Interviewer: The target is LptC, the periplasmic protein of the LPS export ABC transporter, from Ignavibacteriota.

Target sequence: MTKKSIALFLPLLIFIACASKDEKLLNYKTYVQKISNTVKYEDGFNTIKVIKEKRSIFRSYFLEDELVFINEDLSIGNWGTSANSYFYKNNELIYYTENGIYRIIDSTNKINKFQIRGSIYFDGNEILEAERTKSYGTIEYTQDDVKGIIEHSILLRELARKNKPRN

Starting minibinder: DESVHGAKESSVGDFNIYVGREDDIIMLAVKDNKTGKLYFVNLTDPSQYYILGEVLEAIGDEDLIEEFLKKLAELVEEVLSQ

Predicted complex (target, then binder):
Amino acid sequence: MTKKSIALFLPLLIFIACASKDEKLLNYKTYVQKISNTVKYEDGFNTIKVIKEKRSIFRSYFLEDELVFINEDLSIGNWGTSANSYFYKNNELIYYTENGIYRIIDSTNKINKFQIRGSIYFDGNEILEAERTKSYGTIEYTQDDVKGIIEHSILLRELARKNKPRN
Amino acid sequence: DESVHGAKESSVGDFNIYVGREDDIIMLAVKDNKTGKLYFVNLTDPSQYYILGEVLEAIGDEDLIEEFLKKLAELVEEVLSQ
């Protein structure tokens, strides 16, 4: 195998990897739309969760004994609330959204209000696609943000299973 | 430190009301749909009742406050009967 043959083979492998990622992303977008159109409000059940400064009301939805969707109202201390959603496939978080309103007192004692909106498609612990804005400006998810979102989604999943009504 | 409750729901005006019970703990959660603000009150801990006062103040309207207290009592009765 010559150096020229290796150089041509490498771009082909990159192309194949990009196409596979795009296919997975499209499949997840299709699944999310299907779940959104399938779940009915009356089929969900509510849970109140209080841990220190983080307090949630969330509604969990199961299809055929599989958790598929959680809608959460999250309060963080006195300085923010966020309406979040979590979509699960095969017991894993695949799609997350947030829409939060926050208040911060700056160094001049002025209250600054801002909104954070965002969404993430996941492949395990990795981002397939993400968008995030802070009061219309683009921002990014940090690795700490992603880790926290996934950990919280796992906690909600386990609580949803614990509190699932028996039929 | 951790409190997890399956919850019953109702609504009054622009407020959603959730009451849940686990063992001896009864938790109230309220969402103000106009502002997105959330209130959480452990109804079995009187030191938290000032938060309930904040909810009543946020509702403001005397007729809606009366309806809120009625629905809260109904939800509490419901969770106590389970």
């Amino acid at each position: 195998m010559t150096k020229k043959s290796i150089a041509l083979f490498l771009p082909l492998l990159i192309f194949i990897a990009c196409a596979s990622k795009d296919e997975k992303l499209l499949n997840y977008k299709t699944y999310v739309q299907k779940i959104s159109n399938t779940v009915k409000y009356e089929d969900g059940f509510n849970t109140i969760k209080v841990i220190k400064e983080k307090r949630s009301i969330f509604r969990s939805y199961f299809l055929e004994d599989e958790l598929v969707f959680i809608n959460e109202d999250l309060s963080i201390g006195n300085w923010g609330t966020s309406a979040n959603s979590y979509f699960y496939k095969n017991n894993e978080l695949i799609y997350y959204t947030e829409n939060g309103i926050y208040r911060i007192i700056d160094s001049t004692n002025k209250i600054n209000k801002f909104q954070i909106r965002g969404s993430i498609y996941f492949d395990g612990n990795e981002i397939l696609e993400a968008e995030r804005t802070k009061s219309y400006g683009t921002i990014e998810y940090t690795q700490d943000d992603v880790k926290g979102i996934i950990e919280h989604s796992i906690l909600l999943r386990e609580l949803a299973r614990k509190n699932k009504p028996r039929n | 430190d951790e409190s997890v409750h399956g919850a019953k729901e109702s609504s009054v005006g622009d407020f959603n009301i959730y009451v849940g019970r686990e063992d001896d703990i009864i938790m109230l959660a309220v969402k103000d749909n106009k502002t997105g603000k959330l209130y959480f009150v452990n109804l079995t801990d009187p030191s938290q009742y000032y938060i309930l006062g904040e909810v009543l103040e946020a509702i403001g309207d005397e007729d809606l406050i009366e309806e809120f207290l009625k629905k809260l009592a109904e939800l509490v009765e419901e969770v106590l009967s389970q």

Designer: All structures and outcomes here are computed predictions, and real binding may differ.

Interviewer: The first trial is D1F+E9Q. Binder D1 grazes target V50, I51 and K52, while E9 hydrogen-bonds to target Y41 and N46 and forms a salt bridge with R59. How would you characterise the impact on the bound state?

Designer: It is predicted to be destabilised, so the starting design remains our template, the best so far. The binder sits differently, and neither new residue holds a steady contact. Losing the charge that pairs with target R59 is a plausible cause, though the substitutions aren't separated.

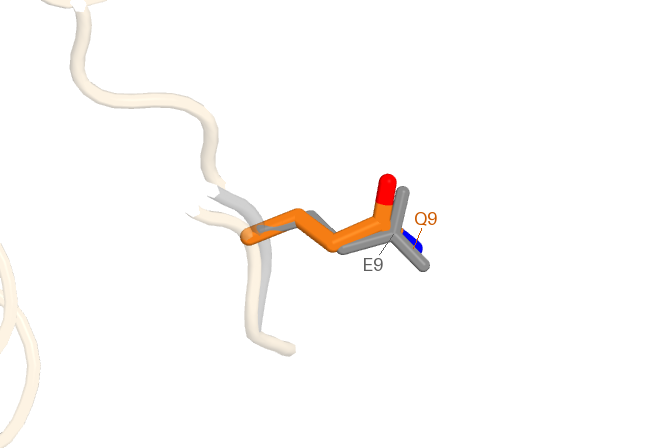
E9Q with the old binder laid onto the new pose, old side chain gray and new orange; target residues, blue in close-ups, are too distant to appear. In every panel, a dashed line is a polar contact in that particular model; the discussion ignores those that don't recur across predictions.

Interviewer: Binder H5, in the first strand, makes a backbone hydrogen bond with target I48. Does H5A make it bind better?

Designer: Yes, predicted binding goes up, and H5A enters the template. Alanine keeps the same backbone bond, so the contacts don't explain the gain. Perhaps a small side chain lets the strands pair more easily.

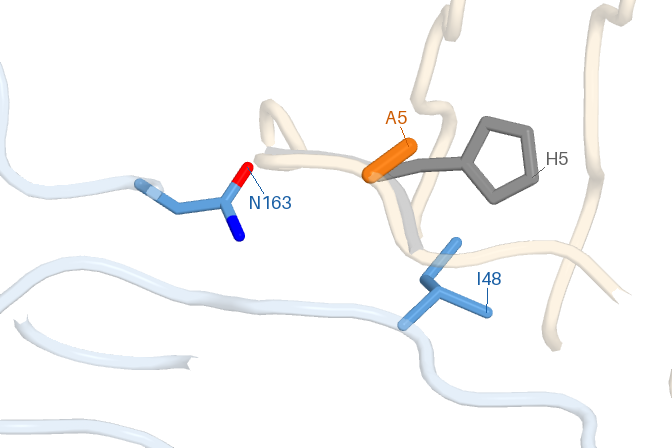
H5A beside target I48 and N163.

Interviewer: Binder Y18 rests against target N46, I48 and I57, and F40 against target I48, V50, R55, S56 and I57. Should Y18T+F40L be avoided?

Designer: Yes, predicted binding drops sharply, and no reliable pose emerges. Both rings cover the hydrophobic patch around target I48 and I57, and smaller side chains probably leave it underfilled. I can't divide the blame between them.

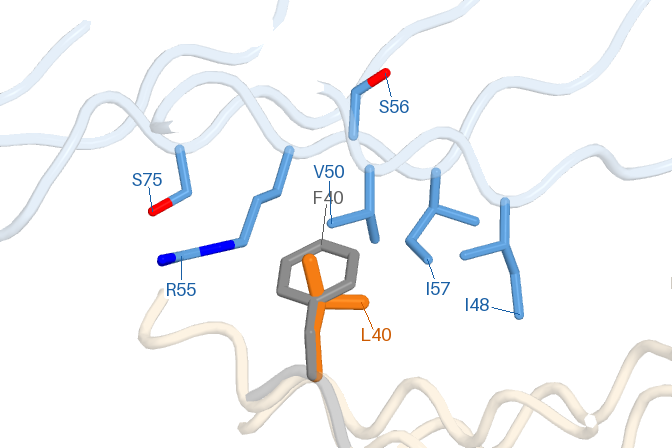
F40L laid onto the earlier design's pose, with target I48, V50, R55, S56, I57 and S75.

Interviewer: Binder G6 only brushes target N46, T47 and N163. What does G6N do to the bound state?

Designer: It is essentially unaltered in the prediction, and the template stays. The asparagine lies against target N163, and binder G36 gains a backbone hydrogen bond to target T81. There seems to be room for a side chain here, with little reward.

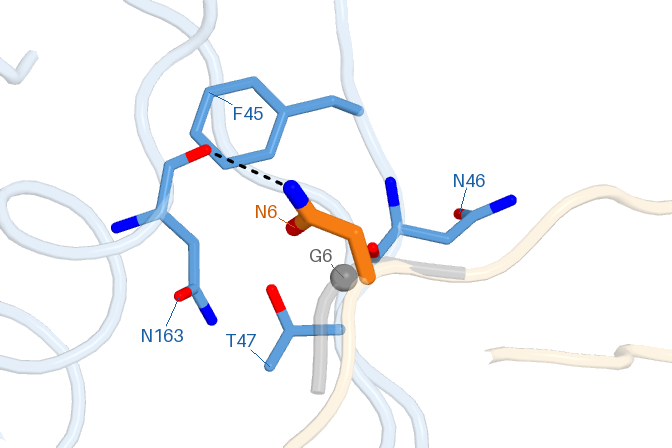
G6N with target F45, N46, T47 and N163.

Interviewer: Does Y18D+G36N improve binding? Binder Y18 covers target N46, I48 and I57, and G36 hardly reaches target T81.

Designer: No, it is predicted to bind far worse, with no dependable pose. Aspartate would replace a broad ring with a charge beside the target's isoleucines, which is probably costly, although G36N may contribute.

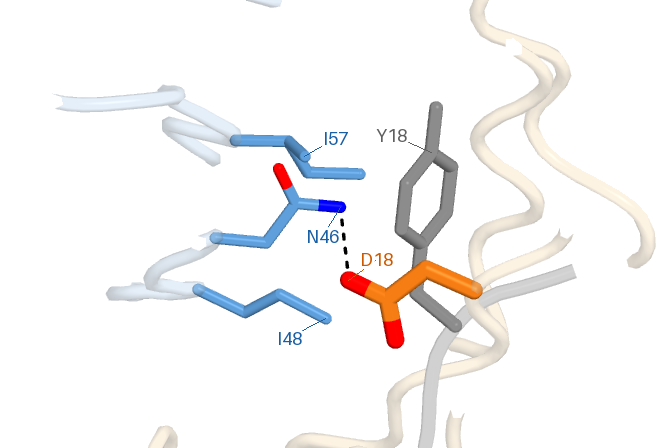
Y18D with target N46, I48 and I57.

Interviewer: Binder G6 skims target N46, T47 and N163, and M27 leans on target I48. Is G6P+M27I something to avoid?

Designer: Not necessarily; it is predicted to be neutral, and the template is unchanged. Proline meets target F45 and P165, isoleucine touches target I48 and V50, and binder E22 pairs with target K49. But the first strand loses its hold on target V50, I51 and L159, so gains and losses may cancel.

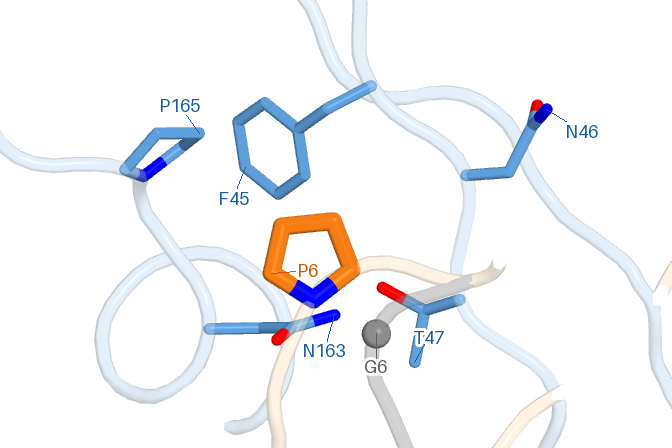
G6P among target F45, N46, T47, N163 and P165.

Interviewer: Next is E2F+F40H. Binder E2 lies against target I51, and F40 spans target I48, V50 and R55 through I57. How does the bound state respond?

Designer: The model has it strongly destabilised. Histidine hydrogen-bonds to the backbone of target K49 and S56 but no longer reaches I57. The first strand also slips: binder F2 takes over S3's bond with target V50, and A5 loses its bond with target I48. Either the slip or a more polar ring on a greasy patch could be responsible.

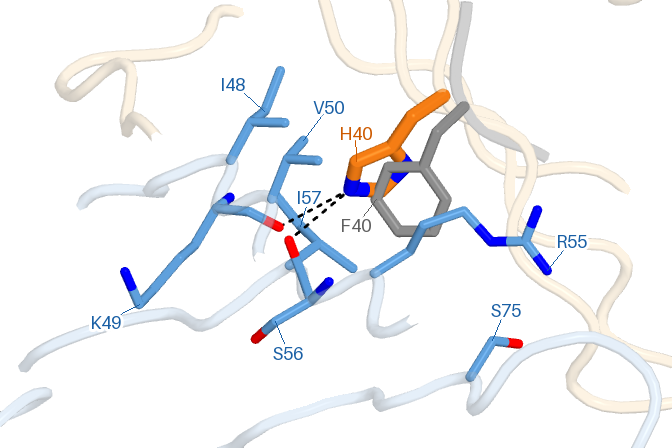
F40H with target I48, K49, V50, R55, S56, I57 and S75.

Interviewer: Does E2Y+Y18V bind better? Again, binder E2 touches target I51, and Y18 touches target N46, I48 and I57.

Designer: No, computed binding is far worse. Valine reaches only target I48, and the strand slides by a residue, with binder Y2 bonding to target V50 and V4 to target I48. Valine's short reach suggests that being hydrophobic isn't enough at binder position 18, though E2Y clouds that reading.

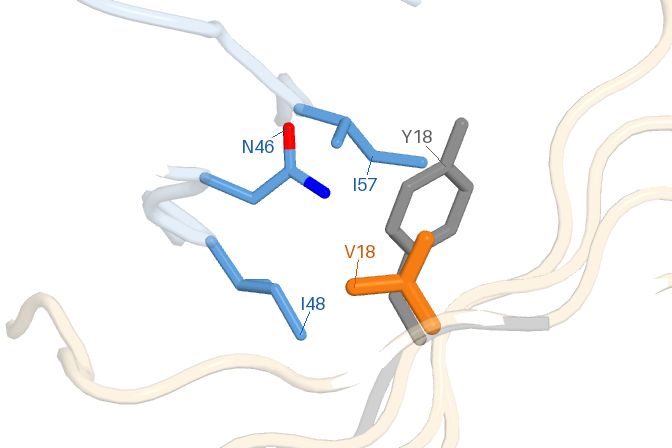
Y18V with target N46, I48 and I57.

Interviewer: Binder S3 pairs its backbone with target V50. Should S3F be avoided?

Designer: On this template, yes: predicted binding falls steeply. The binder adopts another pose, in which the phenylalanine has no lasting target contact. The contacts don't reveal why it moves.

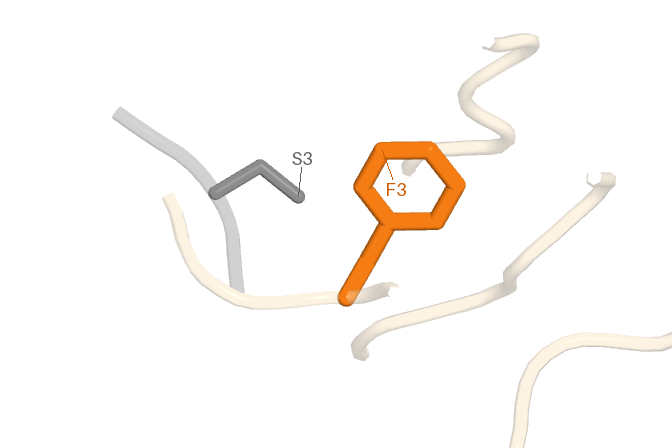
S3F with the old binder laid onto the new pose and no target residue near enough to draw.

Interviewer: Binder M27 sits against target I48. How would you describe the impact of M27F?

Designer: The bound state is predicted to be destabilised. Phenylalanine touches both target I48 and V50, so extra contact doesn't guarantee improvement. A rigid ring may fit this space less comfortably than flexible methionine.

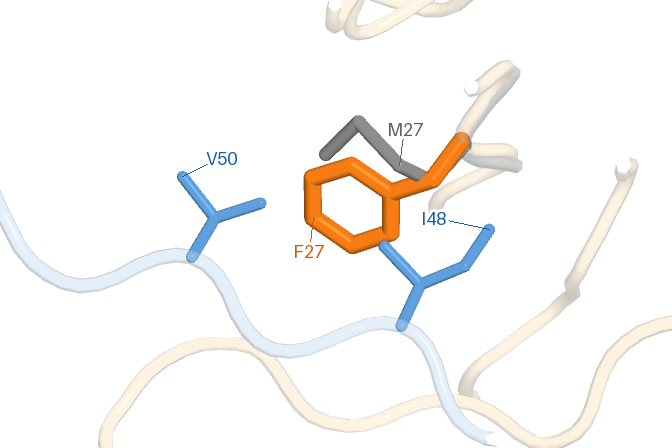
M27F against target I48 and V50.

Interviewer: Binder D1 makes only glancing contact with target V50 and K52. Does D1M help?

Designer: No, expected binding stays about the same, so the template keeps D1. Methionine is just as loosely engaged, which suggests this terminal residue contributes little.

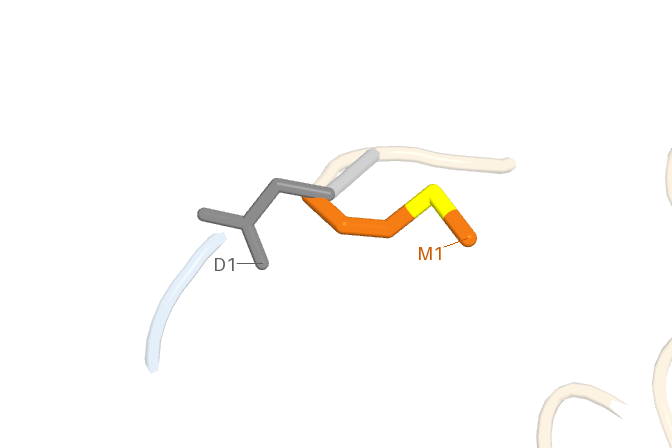
D1M, with no target residue close enough to show.

Interviewer: Binder A29 nestles against target I48 and I57. Should we steer clear of A29L?

Designer: Yes, modelled binding drops. Leucine touches the same isoleucines, but its neighbours rearrange: binder M27 leaves target I48, A7 stops packing on target N46, and L38 shifts from target T81 toward R55 and I57. The larger side chain probably crowds a spot that alanine already fills.

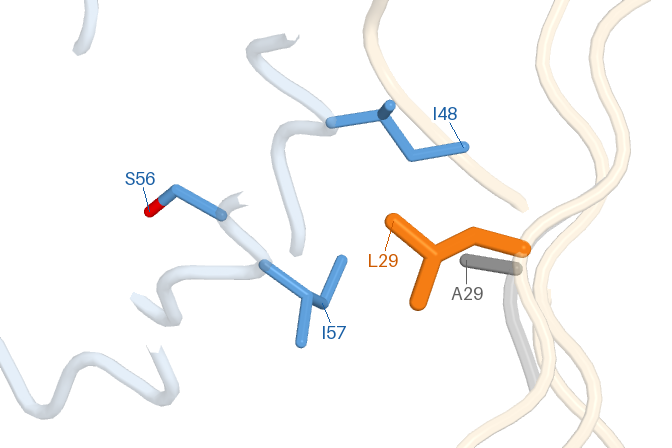
A29L with target I48, S56 and I57.

Interviewer: Binder E9 engages target Y41, N46 and R59, while F40 covers target I48, V50 and R55 through I57. What is the impact of E9D+F40M?

Designer: The predicted bound state is greatly destabilised. Aspartate preserves glutamate's interactions, but methionine misses target V50 and I57, and the first strand slips again. That points toward the lost ring, without isolating it.

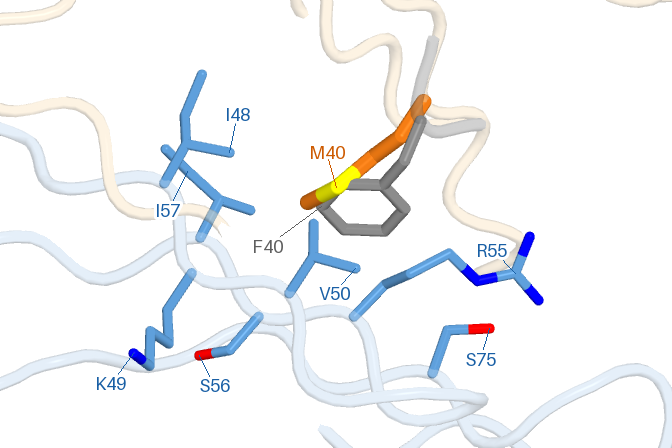
F40M with target I48, K49, V50, R55, S56, I57 and S75.

Interviewer: Binder S3 has its backbone bond with target V50, and G6 lightly touches target N46, T47 and N163. Does S3F+G6P bind better?

Designer: Yes, predicted binding rises, and both substitutions join H5A in the template. Phenylalanine keeps the backbone bond and packs against target I48, which binder M27 gives up. Proline rests on target N163, and binder G36 bonds to target T81. Since S3F alone fares so poorly, proline may restrain the strand enough for the ring to settle. G6P is neutral alongside M27I and is never tried alone, so I credit the pair.

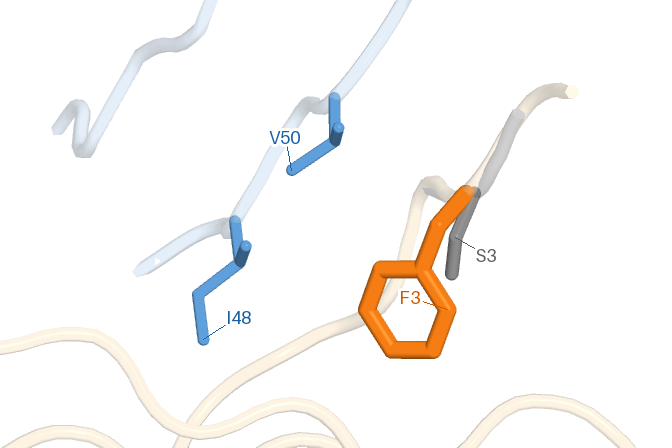
S3F beside target I48 and V50.

Interviewer: Binder G36 now hydrogen-bonds through its backbone to target T81. Should G36S be avoided?

Designer: Not necessarily; the prediction is neutral, and the template keeps glycine. Serine makes the same bond, which presumably needs no help from a side chain.

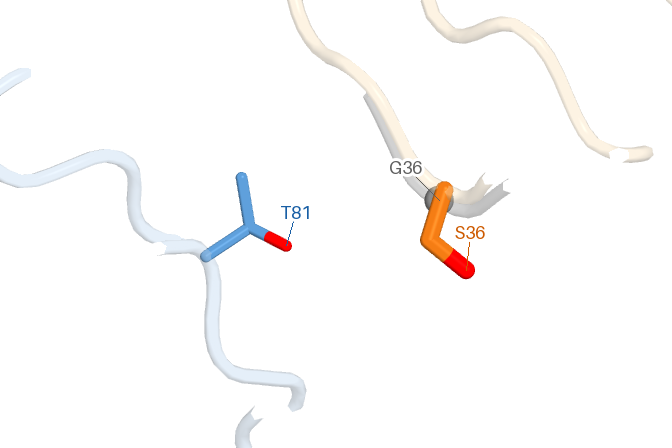
G36S next to target T81.

Interviewer: Binder F3 packs against target I48 and pairs with V50, and A29 touches target I48 and I57. How does F3M+A29K affect the bound state?

Designer: It is heavily destabilised in the model. The pose changes, and neither new residue keeps a stable contact. A long, charged lysine probably suits the snug hydrophobic site poorly, consistent with A29L, but losing the ring at binder position 3 may matter too.

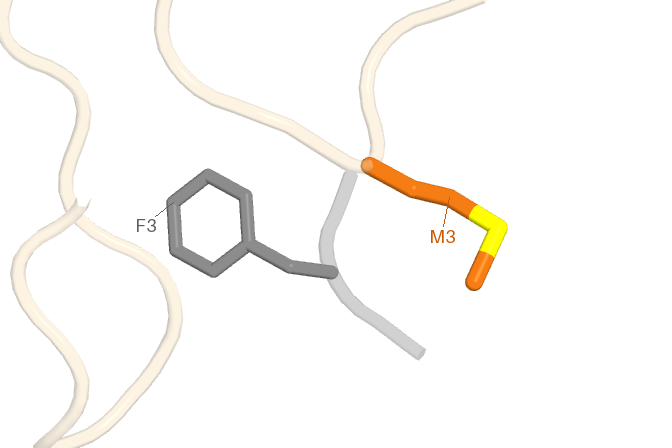
F3M with the old binder laid onto the new pose and no target residue within drawing range.

Interviewer: Which design comes out best overall?

Designer: The one carrying S3F+H5A+G6P. It is predicted to bind far better than the start, with a confidently modelled interface.

Final sequence: DEFVAPAKESSVGDFNIYVGREDDIIMLAVKDNKTGKLYFVNLTDPSQYYILGEVLEAIGDEDLIEEFLKKLAELVEEVLSQ

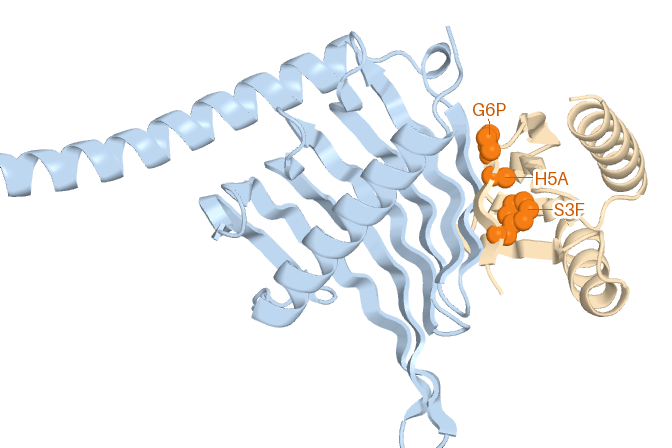
The final complex, target pale blue and binder pale orange, with side chains that differ from the start as orange spheres.

Interviewer: So what does this target want from a binder?

Designer: The predictions favor a strand held in register, with binder positions 3, 5 and 7 bonding to the backbone of target V50, I48 and N46. Alanine is preferred to histidine at position 5, and phenylalanine at 3 helps when accompanied by proline at 6.

Over the hydrophobic patch of target I48, V50 and I57, they favor aromatic Y18 and F40 on the binder, a small A29, and methionine over phenylalanine at 27. At the edges, the best design keeps acidic E9 near target R59, K31 paired with target D73, and L38 against target L74 and its neighbours, though K31 and L38 are never varied. Binder positions 1 and 36 tolerate methionine and serine respectively.

The predictions argue against bulk at binder position 29 and S3F by itself. With less certainty, because these changes come in pairs, they also disfavor smaller or more polar residues at 18 and 40, aromatics at 2, and removing the charge at 9.